Engineer: The target is dihydrofolate reductase, with this sequence: MRISIIAAMAEDRVIGIENRLPWSLPADMQWFRRHTLGKPVIMGRKTFESIGRPLPKRTNVVVTGDPSYRAEGCRVVHSIDAALEAAQPAEEVMVIGGATFYQQILPRADRLYLTRVHAVIEGDAWFPSIDSSEWRETEREERPADADNPHGMAFQVLERK

The starting nanobody, numbered sequentially along its chain, is: QVQLQESGGGLVQPGGSLRLSCAASGSIYSNNIMGWYRQTPGNQRELVATISTYGKTVYADSLKGRFTISRENAENTVYLQMNSLKPEDTAIYYCKYIGLLLYDEIVEYWGQGTQVTVSS

In silico complex, binder last:
Amino acid sequence: MRISIIAAMAEDRVIGIENRLPWSLPADMQWFRRHTLGKPVIMGRKTFESIGRPLPKRTNVVVTGDPSYRAEGCRVVHSIDAALEAAQPAEEVMVIGGATFYQQILPRADRLYLTRVHAVIEGDAWFPSIDSSEWRETEREERPADADNPHGMAFQVLERK
Amino acid sequence: QVQLQESGGGLVQPGGSLRLSCAASGSIYSNNIMGWYRQTPGNQRELVATISTYGKTVYADSLKGRFTISRENAENTVYLQMNSLKPEDTAIYYCKYIGLLLYDEIVEYWGQGTQVTVSS
């Protein structure tokens, strides 16, 4: 089973503020949907709470240290290994955040789907540093800002060497 | 569902000003983009300006300096201030709304349009 991370970040690797995305980018949401539909998604509790409900057409796995936590429509687990087990059977599992969970899972990830938002934005959550010697960029698409997407962005796929 | 109510169009002399407004109602997503497009007969709708809930604006290059978009998030209302109007600004102006439900869906709605006529 391939372990993949999907994330969008502004400059300096900012991924959020106060448990929300500080941008409006339909193209990023289309990229996210395209790469997660029909695949299990794994997330931390804070990320689930910011979404507010299970994502449709996907198995939703929520990781939390709270043994009493319940999330209707989701599989609630208490470790990374339990989350990966709960996602099976699958060819690819998608880790969708948040910041702490990205940092914990990154050493085990096989693939990164990244959106680089071309903006300087203040935030309180960051994607972990990526060691470029460990990753090969296999896809890149630059996309300028337009009427519907007020920031330009790049879509990347990185494969672990 | 989202409904868009446009107002402020009309007839104006060249060099004059108009202010359009568009109020969105219904199932409004907190993260959205609203804006204005215009259309002349026989042509496609063209961008005038958009503004996100975070205040980020996009303008058509040809309209920079004459038109200003702004919004009031508490009332889900956007405004287009149009100054130094020219006969070529004559068009139907449509409000557009794009709602973003985080990682779930994107919805798009159009207003009925409001006529702006700049007569020489």

Analyst: Every structure and binding effect discussed here is inferred by computation rather than observed.

Engineer: What happens to binding with threonine in place of the binder's Ile106, in CDR3?

Analyst: It likely goes down. Isoleucine rests against the target's Pro26, Met29 and Gln30, while threonine no longer reaches Gln30. A smaller, more polar side chain seems to cover this helical patch less well, even though the binder's Asp104 gains a salt bridge to target Arg58. Ile106 stays.

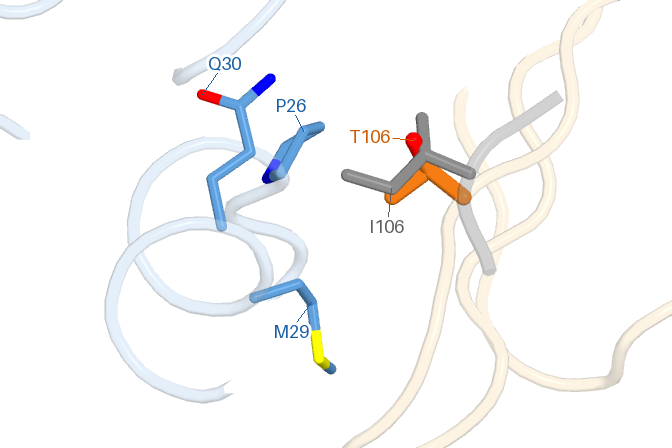
Threonine in place of binder Ile106 near target Pro26, Met29 and Gln30, with the old side chain gray, the new one orange and target residues blue. In every panel, a dashed line is a polar contact in that particular model; only those that persist from model to model count as bonds in the text.

Engineer: Assuming a variant with arginine in place of the binder's Leu101, in CDR3, were built, would it beat the working design?

Analyst: Most likely yes, by a wide margin. Both side chains lie against target Arg53, and arginine brings a like charge close to it, so the contacts don't explain the gain. Perhaps this spot prefers a polar side chain to a greasy one. Arg101 joins the working design.

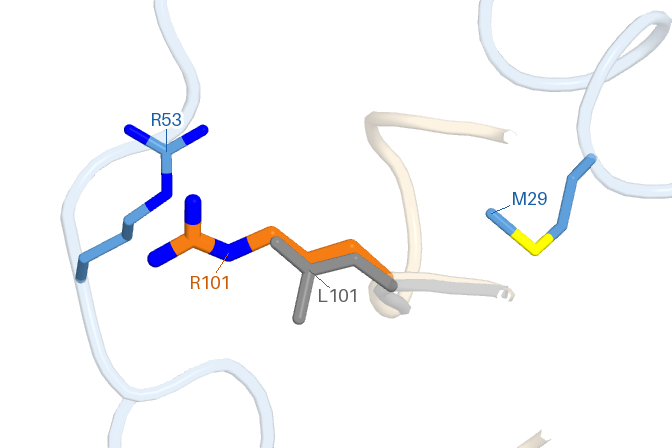
Arginine in place of binder Leu101, with target Met29 and Arg53.

Engineer: True or false: with phenylalanine in place of the binder's Tyr54, in CDR2, binding falls below that of the working design.

Analyst: False; it is predicted to bind better. Removing the hydroxyl gives up a hydrogen bond to the backbone of target Leu21, but the ring still sits against target Pro22 and Trp23. That bond may not repay the cost of pulling the hydroxyl out of water. Phe54 is carried forward.

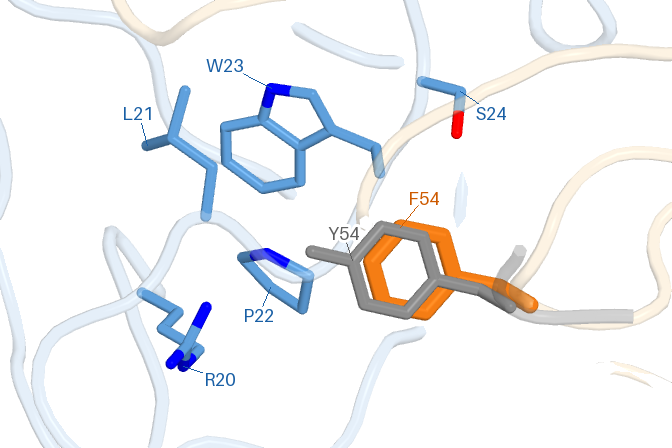
Phenylalanine in place of binder Tyr54, beside target Leu21, Pro22 and Trp23.

Engineer: Asparagine in place of the binder's Lys96 and glutamine in place of its Asp104, both in CDR3: keep or toss?

Analyst: Toss; predicted binding worsens sharply. In the working design, Lys96 forms a salt bridge with target Asp148, while Asp104 forms one with target Arg53 and makes a backbone hydrogen bond to target Arg33. The variant has no reliable modelled placement on the target. Neutralizing those charges is a plausible cause, but neither mutation can be singled out.

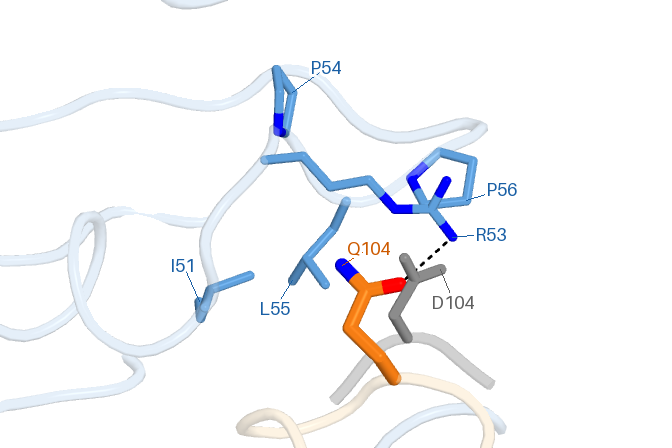
Glutamine in place of binder Asp104, near target Ile51, Arg53, Leu55 and Pro56.

Engineer: Report the expected binding with arginine in place of the binder's Glu105, in CDR3.

Analyst: Likely impaired relative to the working design. Glutamate makes a salt bridge with target Arg53, and arginine presumably turns that attraction into repulsion. A new hydrogen bond from binder Tyr37 to target Asp148 doesn't make up the difference. Glu105 stays.

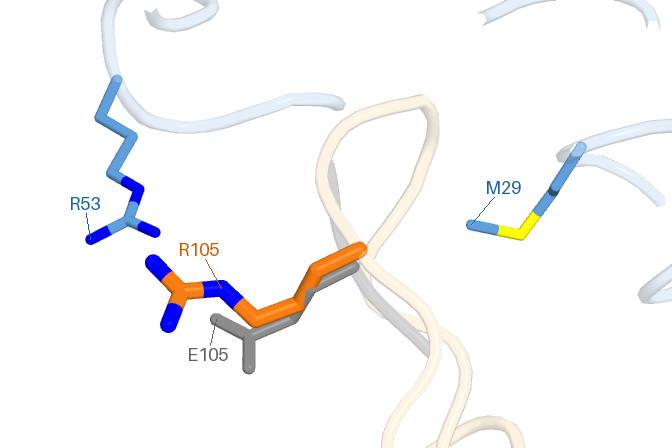
Arginine in place of binder Glu105, with target Met29 and Arg53.

Engineer: What happens with proline in place of the binder's Thr50, in CDR2, and valine in place of its Ile98, in CDR3?

Analyst: Binding likely drops a long way. Thr50 nestles against target Ala147 and hydrogen-bonds to its backbone; proline, which has no hydrogen-bond donor, only grazes it. Ile98 leans on target Asp148, whereas valine merely brushes target Pro26. The binder's Ile33 and Val58 also lose contacts along the target's Asp146 to Asp148 stretch. The pair appears to loosen the hold on that loop, and both are dropped.

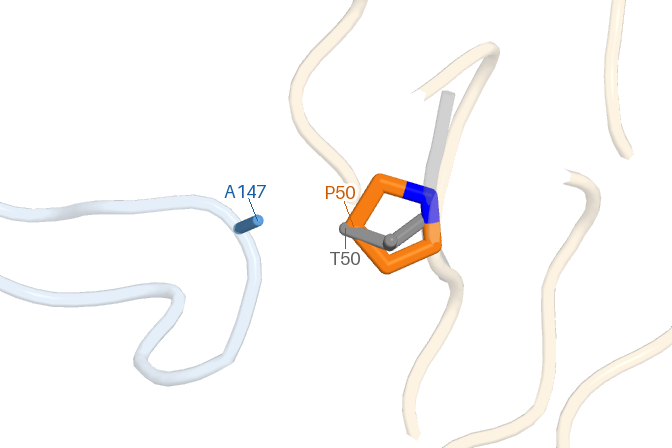
Proline in place of binder Thr50, beside target Ala147.

Engineer: Would a variant with aspartate in place of the binder's Ser30, in CDR1, outdo the working design?

Analyst: Probably not; they'd be about even. Serine hardly meets target Arg20, and aspartate forms a salt bridge with it. Water may compete well for these charges at the edge of the interface, leaving little net benefit. Ser30 remains.

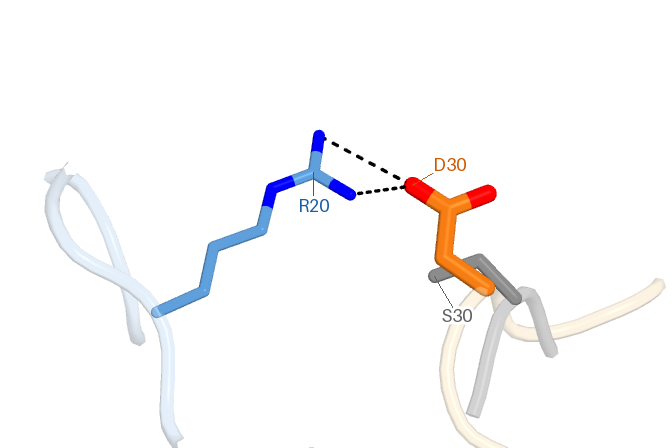
Aspartate in place of binder Ser30, beside target Arg20.

Engineer: True or false: with leucine in place of the binder's Phe54, it no longer binds as well as the working design.

Analyst: True, it is expected to bind less well. Leucine still touches target Pro22 and Trp23, but a flat aromatic ring probably fits them better than a branched side chain. Elsewhere, binder Val58 loses target Asp146 and binder Asp104 picks up target Pro56. Phe54 stays.

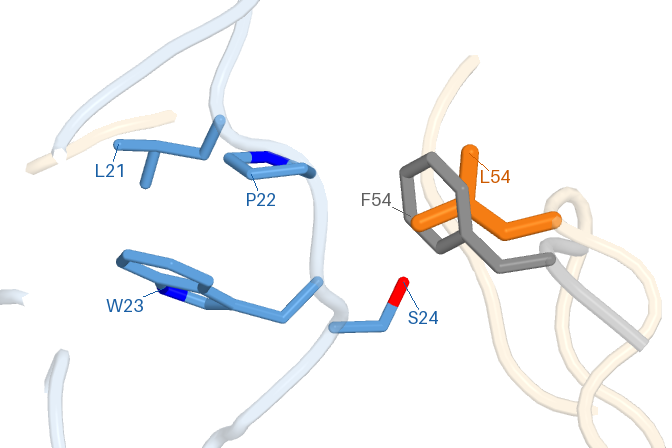
Leucine in place of binder Phe54, near target Pro22 and Trp23.

Engineer: Arginine in place of the binder's Lys56, in CDR2, and glutamine in place of its Leu100, in CDR3: keep or toss?

Analyst: Toss; modelled binding is far weaker. Arginine retains lysine's contacts with target Pro150 and His151 and adds a hydrogen bond to the Pro150 backbone. Leu100 lies across target Ser24, Pro26 and Met29, but glutamine only skims Met29, and the neighbouring CDR3 contacts rearrange. Losing that hydrophobic packing is the likelier cause, though this trial doesn't separate the mutations.

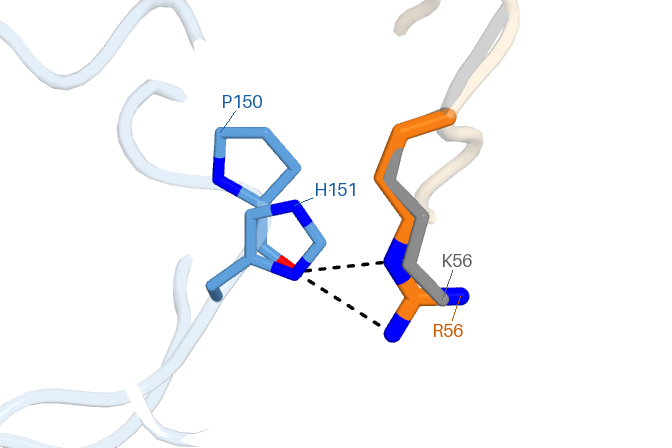
Arginine in place of binder Lys56, beside target Pro150 and His151.

Engineer: What is the expected outcome of lysine in place of the binder's Ile106?

Analyst: Binding is likely impaired. Lysine keeps target Pro26 and forms a salt bridge with target Asp148, but gives up target Met29 and Gln30. The binder's Glu108 also ends up near the like-charged Asp148. As with threonine, the helical patch seems better served by hydrophobic bulk, so isoleucine remains.

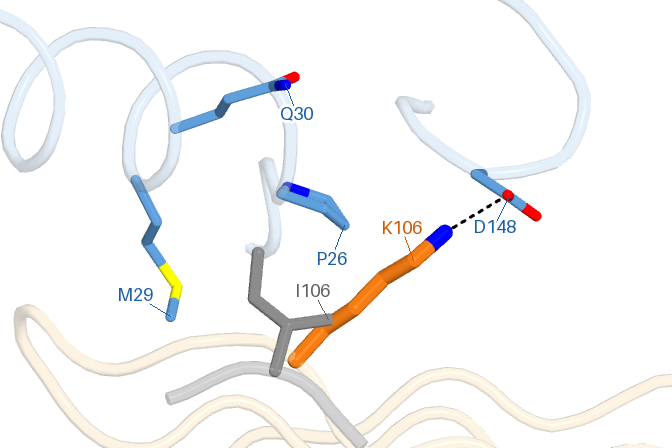
Lysine in place of binder Ile106, with target Pro26, Met29, Gln30 and Asp148.

Engineer: What happens to binding with methionine in place of the binder's Val58, in CDR2, and aspartate in place of its Arg101?

Analyst: It likely falls steeply. Val58 normally fits against target Asp146, Ala147 and Pro150, and Arg101 against target Arg53, but the variant yields no trustworthy bound arrangement. Methionine might crowd the loop, or aspartate might disturb CDR3 despite its opposite charge to Arg53. The cause is unresolved, and neither is kept.

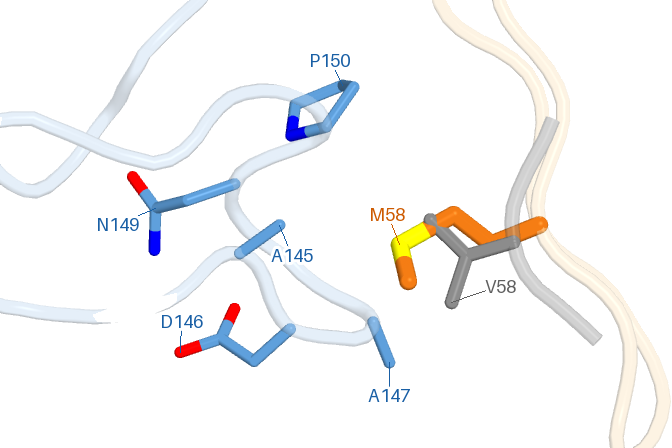
Methionine in place of binder Val58, near target Asp146, Ala147 and Pro150.

Engineer: Suppose threonine in place of the binder's Ile28, in CDR1, and glycine in place of its Leu102, in CDR3. Would that beat the working design?

Analyst: Most likely, yes. Position 28 makes no lasting target contact with either residue. Leu102 presses on target Leu21, Ser50 and Ile51, while glycine makes only glancing contacts. Binder Tyr103 now reaches target Leu21 and Thr47 and leaves Leu55. Binder Asp104 gains target Phe32 and loses its salt bridge to Arg53. Glycine may give the tyrosine room to settle, but the credit belongs to the pair, and both are carried forward.

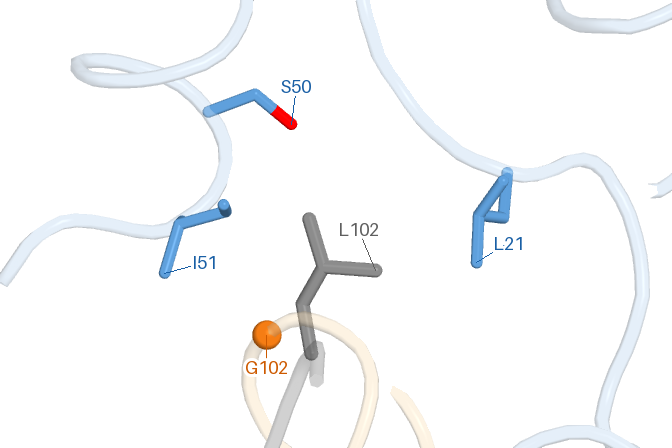
Glycine in place of binder Leu102, near target Leu21, Ser50 and Ile51.

Engineer: True or false: with tyrosine in place of the binder's Phe54 and glutamine in place of its Gly102, binding falls short of the working design.

Analyst: True, and by a lot in the prediction. Tyrosine restores the hydrogen bond to the target's Leu21 backbone, while glutamine touches Leu21 and hydrogen-bonds to target Ser50. However, binder Tyr103 shifts from target Thr47 back to Leu55, and binder Asp104 trades target Phe32 for Arg53. Tyrosine already fared worse at 54, and refilling 102 may add to the cost. Both are discarded.

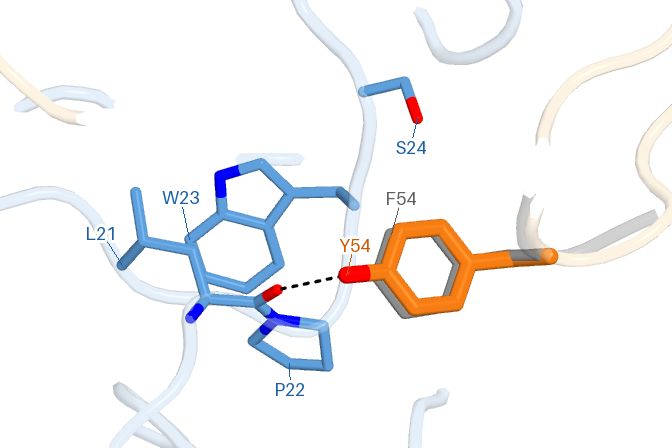
Tyrosine in place of binder Phe54, beside target Leu21, Pro22 and Trp23.

Engineer: Glutamate in place of the binder's Thr50: keep or toss?

Analyst: Toss; predicted binding is much worse, and no dependable complex emerges. Threonine fits against target Ala147 and hydrogen-bonds to its backbone. Glutamate is longer, lacks the hydroxyl and would bring negative charge toward an acidic loop, any of which could spoil the fit.

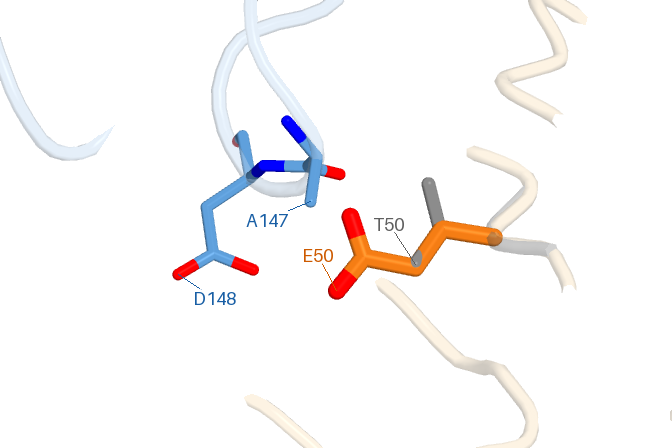
Glutamate in place of binder Thr50, laid onto the working design's pose near target Ala147 and Asp148.

Engineer: Report the expected binding with glutamine in place of the binder's Arg101.

Analyst: Likely comparable to the working design. Glutamine exchanges the contact with target Arg53 for a hydrogen bond to the backbone of target Ile51, and binder Asp104 gains a salt bridge to target Arg33. This suggests that a long polar side chain suffices at 101, without positive charge. Arg101 stays.

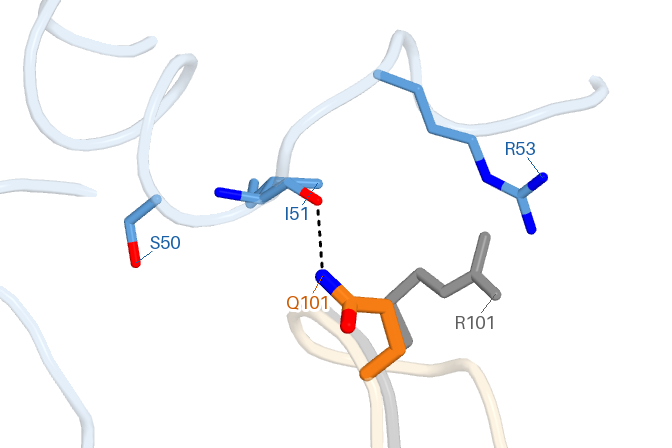
Glutamine in place of binder Arg101, with target Ser50, Ile51 and Arg53.

Engineer: What happens with arginine in place of the binder's Lys56 and glutamate in place of its Tyr103, in CDR3?

Analyst: Binding likely goes down substantially. Arginine touches target Pro150 and His151, as lysine does. Tyr103 sits among target Leu21, Phe32, Thr47 and Ile51, while glutamate retains only Phe32 and Ile51, and binder Arg101 stops resting on target Arg53. A charge in this largely hydrophobic pocket is the natural suspect, but Arg56 never appears alone and can't be cleared. Neither is kept.

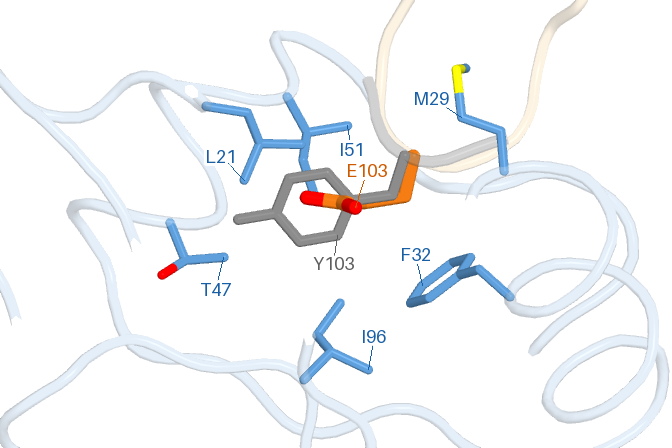
Glutamate in place of binder Tyr103, among target Leu21, Phe32, Thr47 and Ile51.

Engineer: Which design comes out best overall?

Analyst: The one carrying Thr28, Phe54, Arg101 and Gly102. It is predicted to bind far better than the starting nanobody, with a confidently modelled interface. Its sequence is: QVQLQESGGGLVQPGGSLRLSCAASGSTYSNNIMGWYRQTPGNQRELVATISTFGKTVYADSLKGRFTISRENAENTVYLQMNSLKPEDTAIYYCKYIGLRGYDEIVEYWGQGTQVTVSS

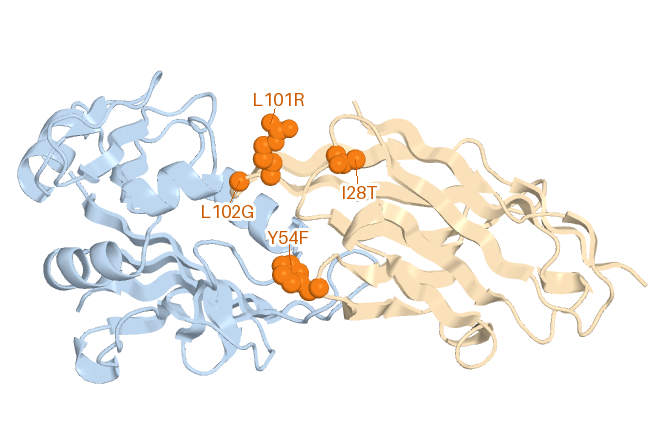
The whole final complex, with the target pale blue, the binder pale orange and side chains that differ from the start as orange spheres.

Engineer: What does this target want from a binder?

Analyst: The predictions favor hydrophobic cover for the target's Pro26 and Met29, supplied by binder Ile106 and probably Leu100, and a hydroxyl-free aromatic ring at binder 54 against target Pro22 and Trp23. They also point to Tyr103 in the pocket around target Phe32 and Ile51, with glycine beside it at 102, though that evidence comes from paired mutations.

At the target's Ala147 loop, they favor the binder's small, hydrogen-bonding Thr50, with Val58 and Ile98 packed nearby and Lys96 paired with target Asp148. Near target Arg53, they favor glutamate at binder 105 and arginine or glutamine at 101. The binder's Asp104, which pairs with target Arg58 in the final model, also looks worth retaining.

They argue against glutamate at binder 50, arginine at 105, and trading hydrophobic packing for polar contacts. An extra salt bridge or hydrogen bond is no guarantee of stronger predicted binding.